User: The target is isochorismatase from Rhodobacterales.

Target sequence: MTVKTDLSPAWLAARVQKMIEDDCDIDPAENLVLYGLDSIAVMTFSSELKQMGVEASFEELAREPTLDAWWALIQPRL

Starting nanobody, numbered sequentially rather than by an antibody scheme: EVQLVESGGGLVQPGRSLTLSCAASGFISRRSILGWYRQAPGKQRELVAAINSDGTNYADSVKGRFTISRDNAKNSIYLQMNSLRPEDTALYYCARIGVFLGVITYVVWGQGTQVTVSS

Backbone model:
Amino acid sequence: MTVKTDLSPAWLAARVQKMIEDDCDIDPAENLVLYGLDSIAVMTFSSELKQMGVEASFEELAREPTLDAWWALIQPRL
Amino acid sequence: EVQLVESGGGLVQPGRSLTLSCAASGFISRRSILGWYRQAPGKQRELVAAINSDGTNYADSVKGRFTISRDNAKNSIYLQMNSLRPEDTALYYCARIGVFLGVITYVVWGQGTQVTVSS
């Protein structure tokens, strides 16, 4: 079970690699949709974060789906 | 940042064939959609062909004449253009295509390679 205090930029990158089913190096500033991220994955991730106590809505995550933007959204809500 | 570099453009006679190549400078995910766009003088840039893990898609104007392919080992895609017509004259761009909620929402282009089909 992943808990809120285990979250990090490295965790986020690894989690996204699982969502896109590829262990490629992800440019943290590049749009994840270019890597094949879909809306179902974003909704699932929003729900996963909520279960950990991190409130990040689908709309917030979809607005700028990059590792950098997602971490900037998550970090202050830890 | 992944960069896309097109090559293989040139001047060819109608009815002839040409192969365009596109090399990516960095790693491209298997789920990425890659494709070719073209822009003729005075026209909007249009999708010509796209390829992903599920298959290929073509514009109606090129079906049966053009074939897109992907070589993951070389990190490259190709556009085989057969039976070329003057109407195929355009600047051809290699592209990374992002689809979200069933719609193309993001496209990243290369610099383009010129194809001119003339007698």
């Amino acid at each position: 079970m992943t808990v809120k205090t285990d979250l990090s930029p490295a965790w986020l990158a690894a989690r996204v690699q699982k969502m896109i089913e590829d262990d490629c190096d992800i440019d943290p500033a590049e749009n994840l949709v270019l890597y094949g991220l879909d809306s179902i994955a974003v909704m699932t991730f929003s729900s996963e974060l909520k279960q950990m106590g991190v409130e990040a809505s689908f709309e917030e995550l979809a607005r700028e789906p990059t590792l950098d933007a997602w971490w900037a959204l998550i970090q202050p809500r830890l | 940042e992944v960069q896309l570099v097109e090559s293989g453009g040139g001047l060819v006679q109608p009815g002839r064939s040409l192969t365009l190549s596109c090399a990516a400078s960095g790693f491209i995910s298997r789920r990425s959609i890659l494709g070719w766009y073209r822009q003729a003088p005075g026209k909007q840039r249009e999708l010509v062909a796209a390829i992903n893990s599920d298959g290929t898609n073509y514009a109606d104007s090129v079906k049966g004449r053009f074939t897109i392919s992907r070589d993951n080992a070389k990190n490259s895609i190709y556009l085989q253009m057969n039976s070329l017509r003057p109407e195929d004259t355009a600047l051809y761009y290699c592209a990374r295509i992002g689809v979200f909620l069933g719609v193309i929402t993001y496209v990243v282009w290369g610099q383009g390679t010129q194809v001119t089909v003339s007698s």

All structures and binding effects here are predictions, as none of these binders has been made or assayed.

What does I97->R + Y106->E do to the nanobody?

Expert: It is predicted to bind much more weakly, so the starting design remains the current lead. In the binder's CDR3, Y106 rests against target N31 and L34, while I97 grazes L34. The mutant has no reliable pose to inspect. Placing charges around that leucine may be costly, but neither mutation can be blamed separately.

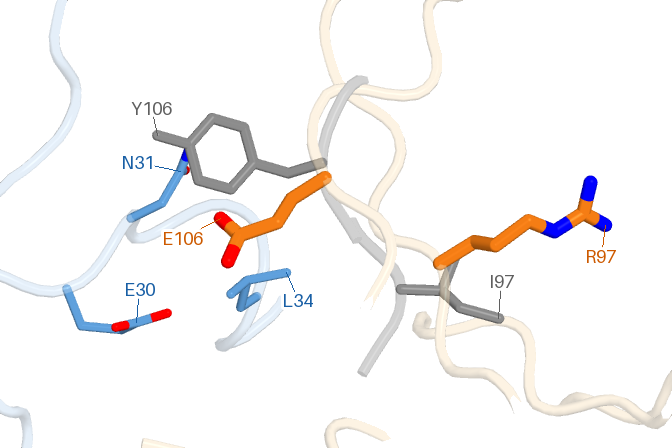
I97->R + Y106->E near target E30, N31 and L34, with old side chains gray, new ones orange and target residues blue. Here and below, any dashes link polar atoms that lie close in one sampled model; the text counts only contacts that most of the models share.

User: What about R31->H + R96->T?

Expert: Predicted affinity is far lower, and both mutations are dropped. Binder R31 in CDR1 forms a salt bridge with target D38 and hydrogen bonds to the backbone of M19 and G36. Binder R96 in CDR3 pairs with target E30 and leans on L34. No dependable complex emerges, plausibly because shorter, largely neutral side chains cannot replace arginine on this acidic surface.

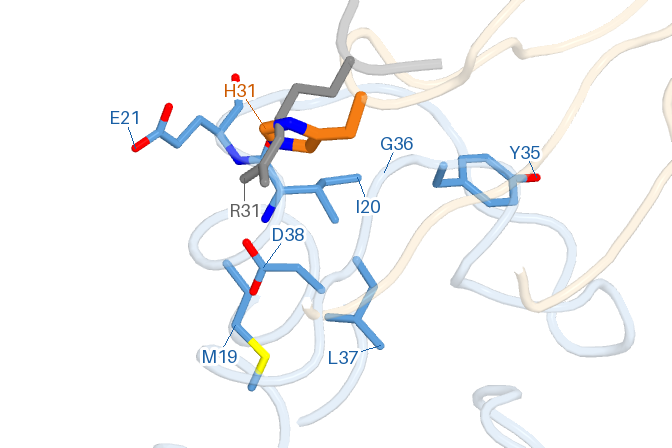
R31->H overlaid on the earlier pose, beside target M19, I20, G36 and D38.

User: How does L101->D + T105->S fare?

Expert: Predicted binding is about the same, so the current lead stays. In CDR3, D101 replaces leucine's packing against target S39 with a hydrogen bond, and position 105 still only brushes target V33. Binder R31 also switches its salt bridge from target D38 to E21. These exchanges may roughly cancel.

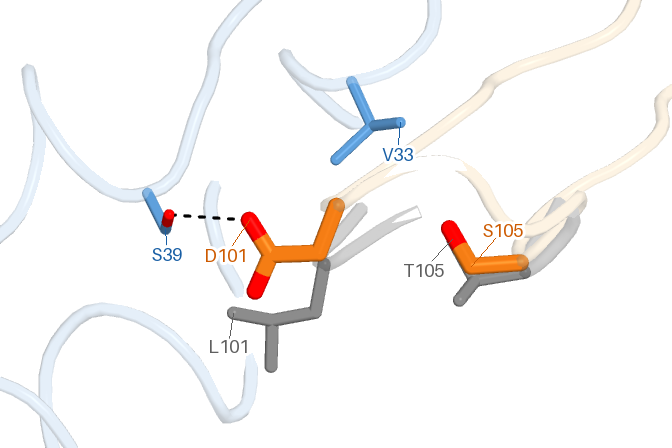
L101->D + T105->S with target V33 and S39.

User: And S32->A + Y106->L?

Expert: This design is predicted to bind more tightly and becomes the current lead. Alanine at CDR1 position 32 gives up a hydrogen bond to the backbone of target L34, while L106 covers target N31 and L34 as tyrosine did. Binder F27 gains contact with target D22. Compact nonpolar side chains may fit well around target L34, though the contacts do not clearly explain the gain.

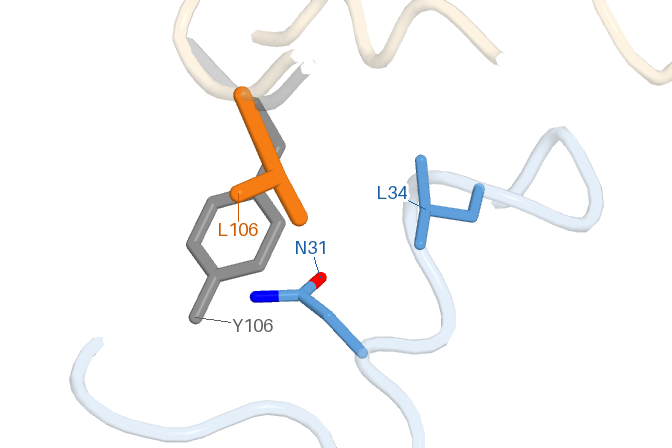
Y106->L against target N31 and L34.

User: What happens with I33->L + L106->M?

Expert: Predicted affinity hardly moves, and neither mutation is kept. Binder position 33 has no lasting contact with the target in either form. The longer, flexible M106 reaches target V33 as well as N31 and L34, but the wider contact brings no evident benefit.

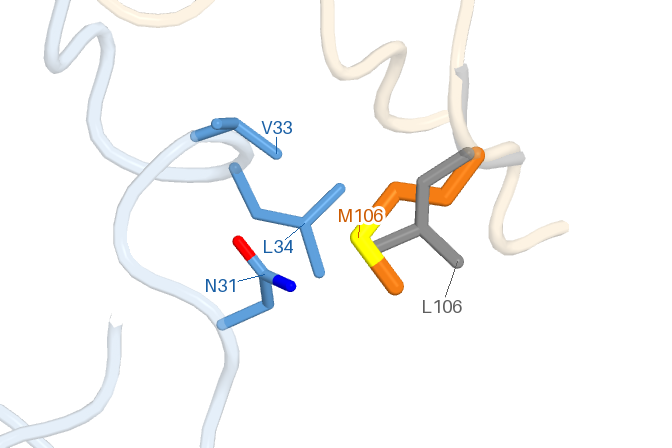
L106->M beside target N31, V33 and L34.

User: What if the pair is R31->K + L106->M?

Expert: It is computed to be roughly neutral, leaving the current lead in place. Binder K31 still lies against target I20 but lacks arginine's salt bridge to D38, and M106 again reaches target V33. That particular bridge therefore seems dispensable, at least while position 31 stays positive.

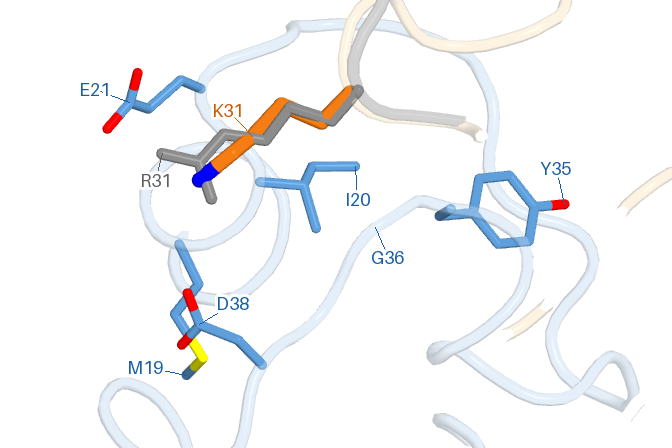
R31->K among target I20, E21, G36 and D38.

User: What is the effect of S29->F + R30->P?

Expert: The pair is predicted to weaken binding and is set aside. In CDR1, F29 contacts target C24 and Y35 but loses serine's hydrogen bond to the Y35 backbone. Binder R30's backbone hydrogen bond to target D22 gives way to simple packing, consistent with proline having no amide hydrogen to donate. The added bulk may not repay those lost polar contacts.

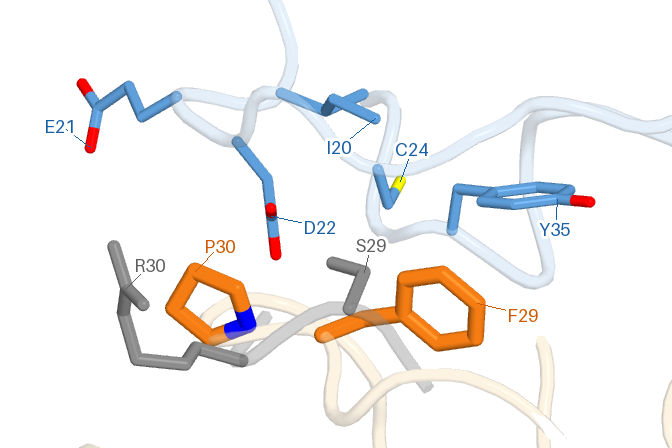
S29->F + R30->P near target D22, C24 and Y35.

User: How about I97->L + F100->N?

Expert: Predicted affinity falls sharply, so the current lead holds. Binder F100 sits in a largely hydrophobic patch formed by target V33, D38, S39, V42, F58 and A62, whereas I97 only skims target L34. The mutant cannot be placed reliably. Replacing the ring with a small polar amide is the likelier cause, although it is not isolated here.

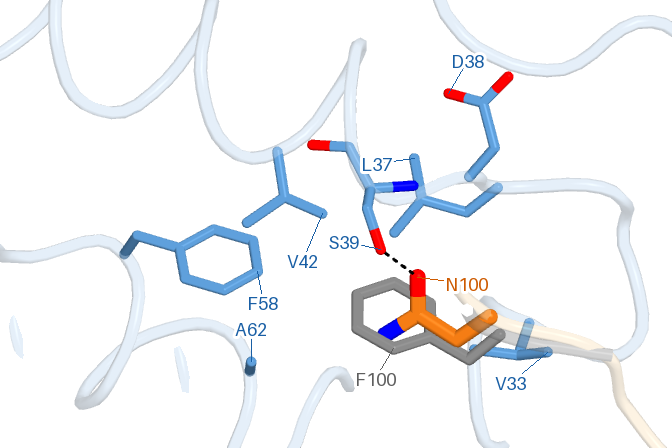
F100->N surrounded by target V33, S39, V42, F58 and A62.

User: What comes of S29->A + V103->K?

Expert: These mutations are predicted to strengthen binding, and both join the current lead. Binder A29 stays against target Y35 without serine's hydrogen bond, so that bond appears unnecessary. CDR3 position 103 makes no persistent contact as valine or lysine. Lysine might be attracted to the acidic target from a distance, but direct contacts leave the improvement unexplained.

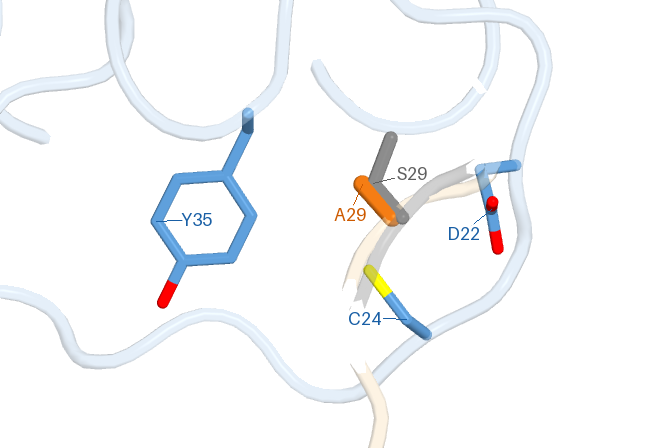
S29->A beside target D22, C24 and Y35.

User: And R96->Y + I97->W?

Expert: This is computed to be highly unfavorable and is not carried forward. Tyrosine cannot reproduce binder R96's salt bridge with target E30, and tryptophan adds considerable bulk where I97 lightly meets target V33 and L34. With no trustworthy pose, lost charge pairing and crowding remain inferences.

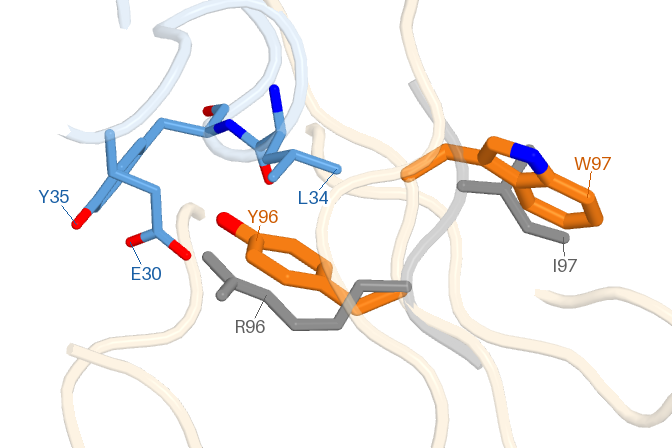
R96->Y + I97->W superimposed on the earlier pose, with target E30, L34 and Y35.

User: What does A32->S + S53->R give?

Expert: Predicted affinity is essentially unchanged, so the current lead keeps A32 and S53. Serine 32 restores the hydrogen bond to the backbone of target L34, and R53 reaches from CDR2 to form a new salt bridge with target E21. Binder R30 also pairs with target D22, while binder E1 loses its hydrogen bond to target D27. The new polar contacts may only just repay the cost of shedding water.

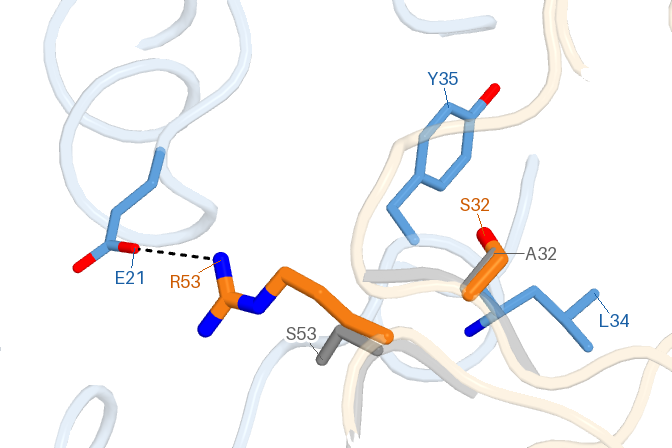
A32->S + S53->R with target E21, L34 and Y35.

User: How does A29->G + R96->S compare?

Expert: It is predicted to impair binding severely and is discarded. Glycine removes the methyl group resting on target Y35 and may loosen CDR1. Serine lacks the charge and reach that let binder R96 engage target E30 and L34. No convincing pose results, as with the other R96 replacements, though each comes with a second mutation.

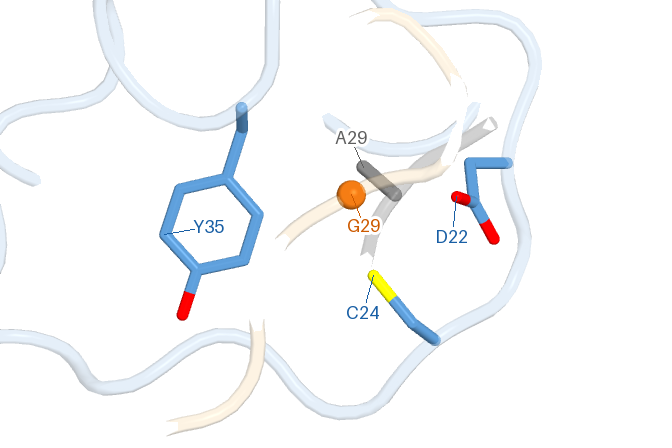
A29->G near target D22, C24 and Y35.

User: What about G98->Y + F100->I?

Expert: The design is predicted to bind far more weakly, and the current lead stands. Binder G98 lies just against target V33 and L34, where a tyrosine may not fit. Isoleucine keeps position 100 hydrophobic but lacks the flat ring that spans the patch around target V42 and F58. Either could matter, and the mutant's placement is too uncertain to tell.

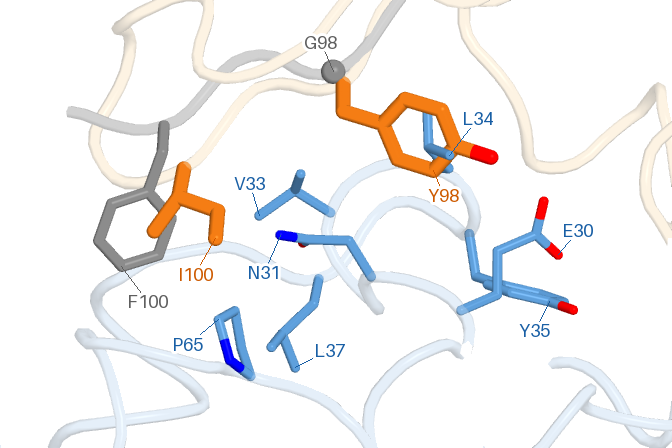
G98->Y + F100->I laid over the earlier pose, near target N31, V33, L34 and L37.

User: And F27->I + G98->I?

Expert: Predicted affinity is much lower, so neither is adopted. Binder F27 in CDR1 has only a glancing contact with target C24, while isoleucine at 98 puts a branched side chain beside target V33 and L34. There is no credible pose, but both G98 replacements fit the idea that CDR3 needs glycine's small size or backbone freedom there.

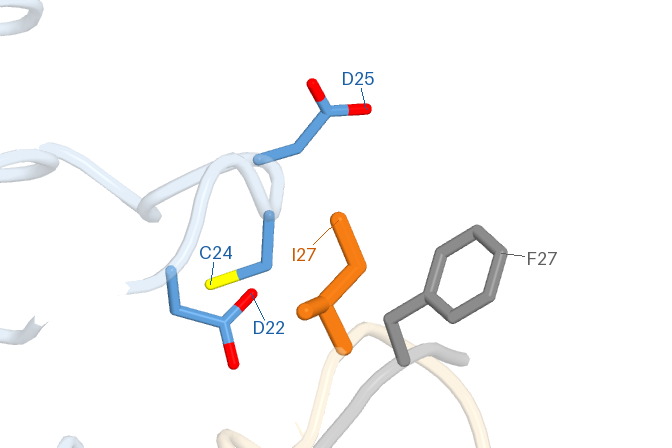
F27->I overlaid on the earlier pose, with target D22, C24 and D25.

User: What happens with F27->D + L106->E?

Expert: The pair is predicted to improve binding, making this the current lead. Binder D27 has no stable target contact, and E106 lies against target N31 and L34 as leucine did, presumably through its methylene groups. These contacts do not account for the gain. Since glutamate is acceptable here, I97->R becomes the likelier culprit in the first design, although the surrounding sequence differs.

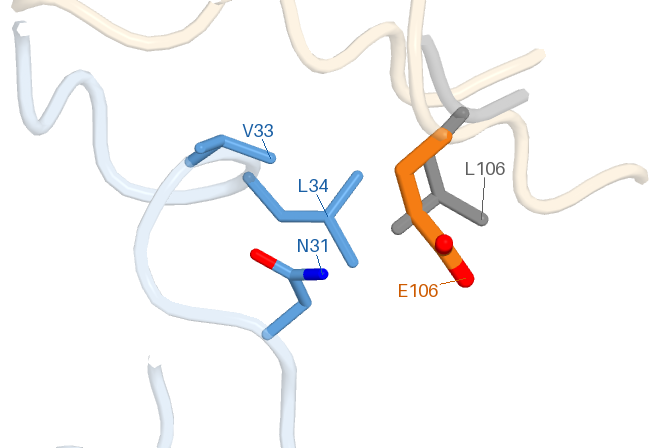
L106->E beside target N31, V33 and L34.

User: How does R31->D + V108->I do?

Expert: It is predicted to weaken binding greatly and is not retained. In the current lead, R31 forms a salt bridge with target E21, and V108 in CDR3 rests on target L34. Aspartate would face an acidic surface with a like charge, and isoleucine might crowd the leucine. Repulsion seems more plausible, but no reliable pose supports either reading.

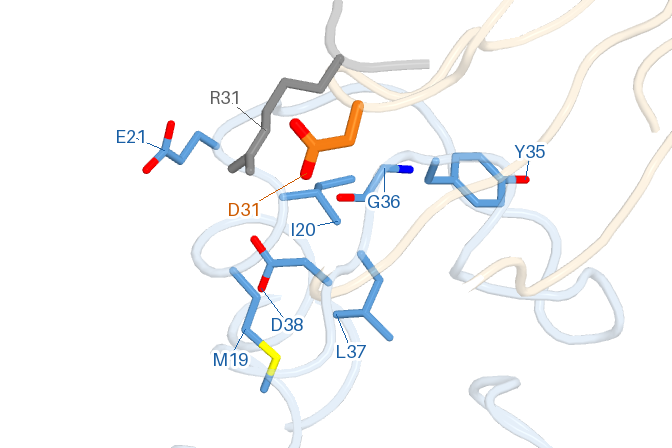
R31->D placed on the earlier pose, among target I20, E21, G36 and D38.

User: What does F100->N + E106->H do?

Expert: The change is computed to be strongly unfavorable, so the current lead is unchanged. Histidine replaces glutamate beside target N31 and L34, and asparagine removes the ring from the patch around target V42 and F58. The binding mode becomes uncertain. Because binder position 106 accepts several side chains, suspicion falls mainly on losing F100.

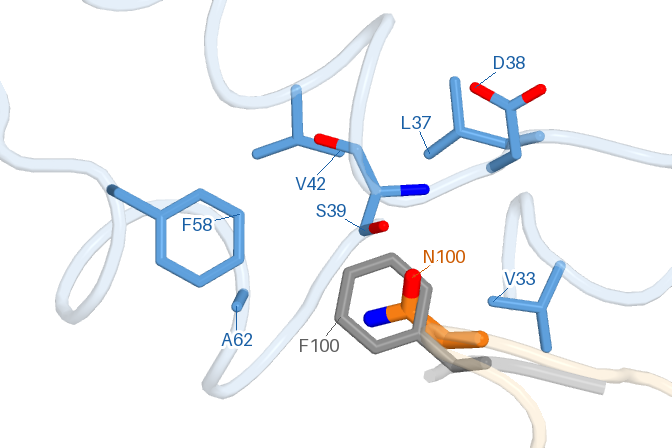
F100->N superimposed on the earlier pose, with target V33, S39, V42, F58 and A62.

User: Which design is best overall?

Expert: It carries F27->D + S29->A + S32->A + V103->K + Y106->E. Its predicted affinity is far higher than the starting design's, with moderate confidence in the modelled interface.

Final sequence: EVQLVESGGGLVQPGRSLTLSCAASGDIARRAILGWYRQAPGKQRELVAAINSDGTNYADSVKGRFTISRDNAKNSIYLQMNSLRPEDTALYYCARIGVFLGKITEVVWGQGTQVTVSS

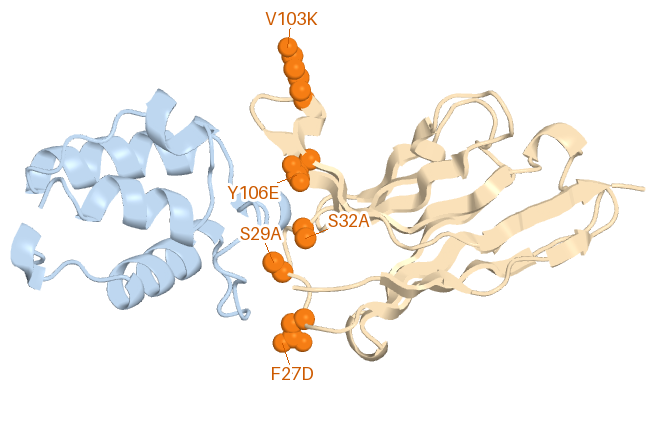
The whole final complex, with the target pale blue, the binder pale orange and side chains that differ from the start as orange spheres.

User: What does this target want from a binder?

Expert: The predictions favor a phenylalanine at binder position 100, covering the patch around target V33, V42, F58 and A62. They also favor R96 opposite target E30 and a positive side chain at 31 near target E21 and D38. Target L34 is enclosed by binder R96, V108 and position 106, where tyrosine, leucine, methionine and glutamate can all pack. Alanine suits binder positions 29 and 32, and R30 supplies a backbone hydrogen bond to target D22.

The predictions argue against replacing F100 or R96, removing the positive charge at 31, adding bulk at G98, putting arginine or tryptophan at 97, or combining F29 with P30. Extra hydrogen bonds and salt bridges do not necessarily raise predicted affinity. Since the mutations all come in pairs, these preferences for individual positions remain inferences.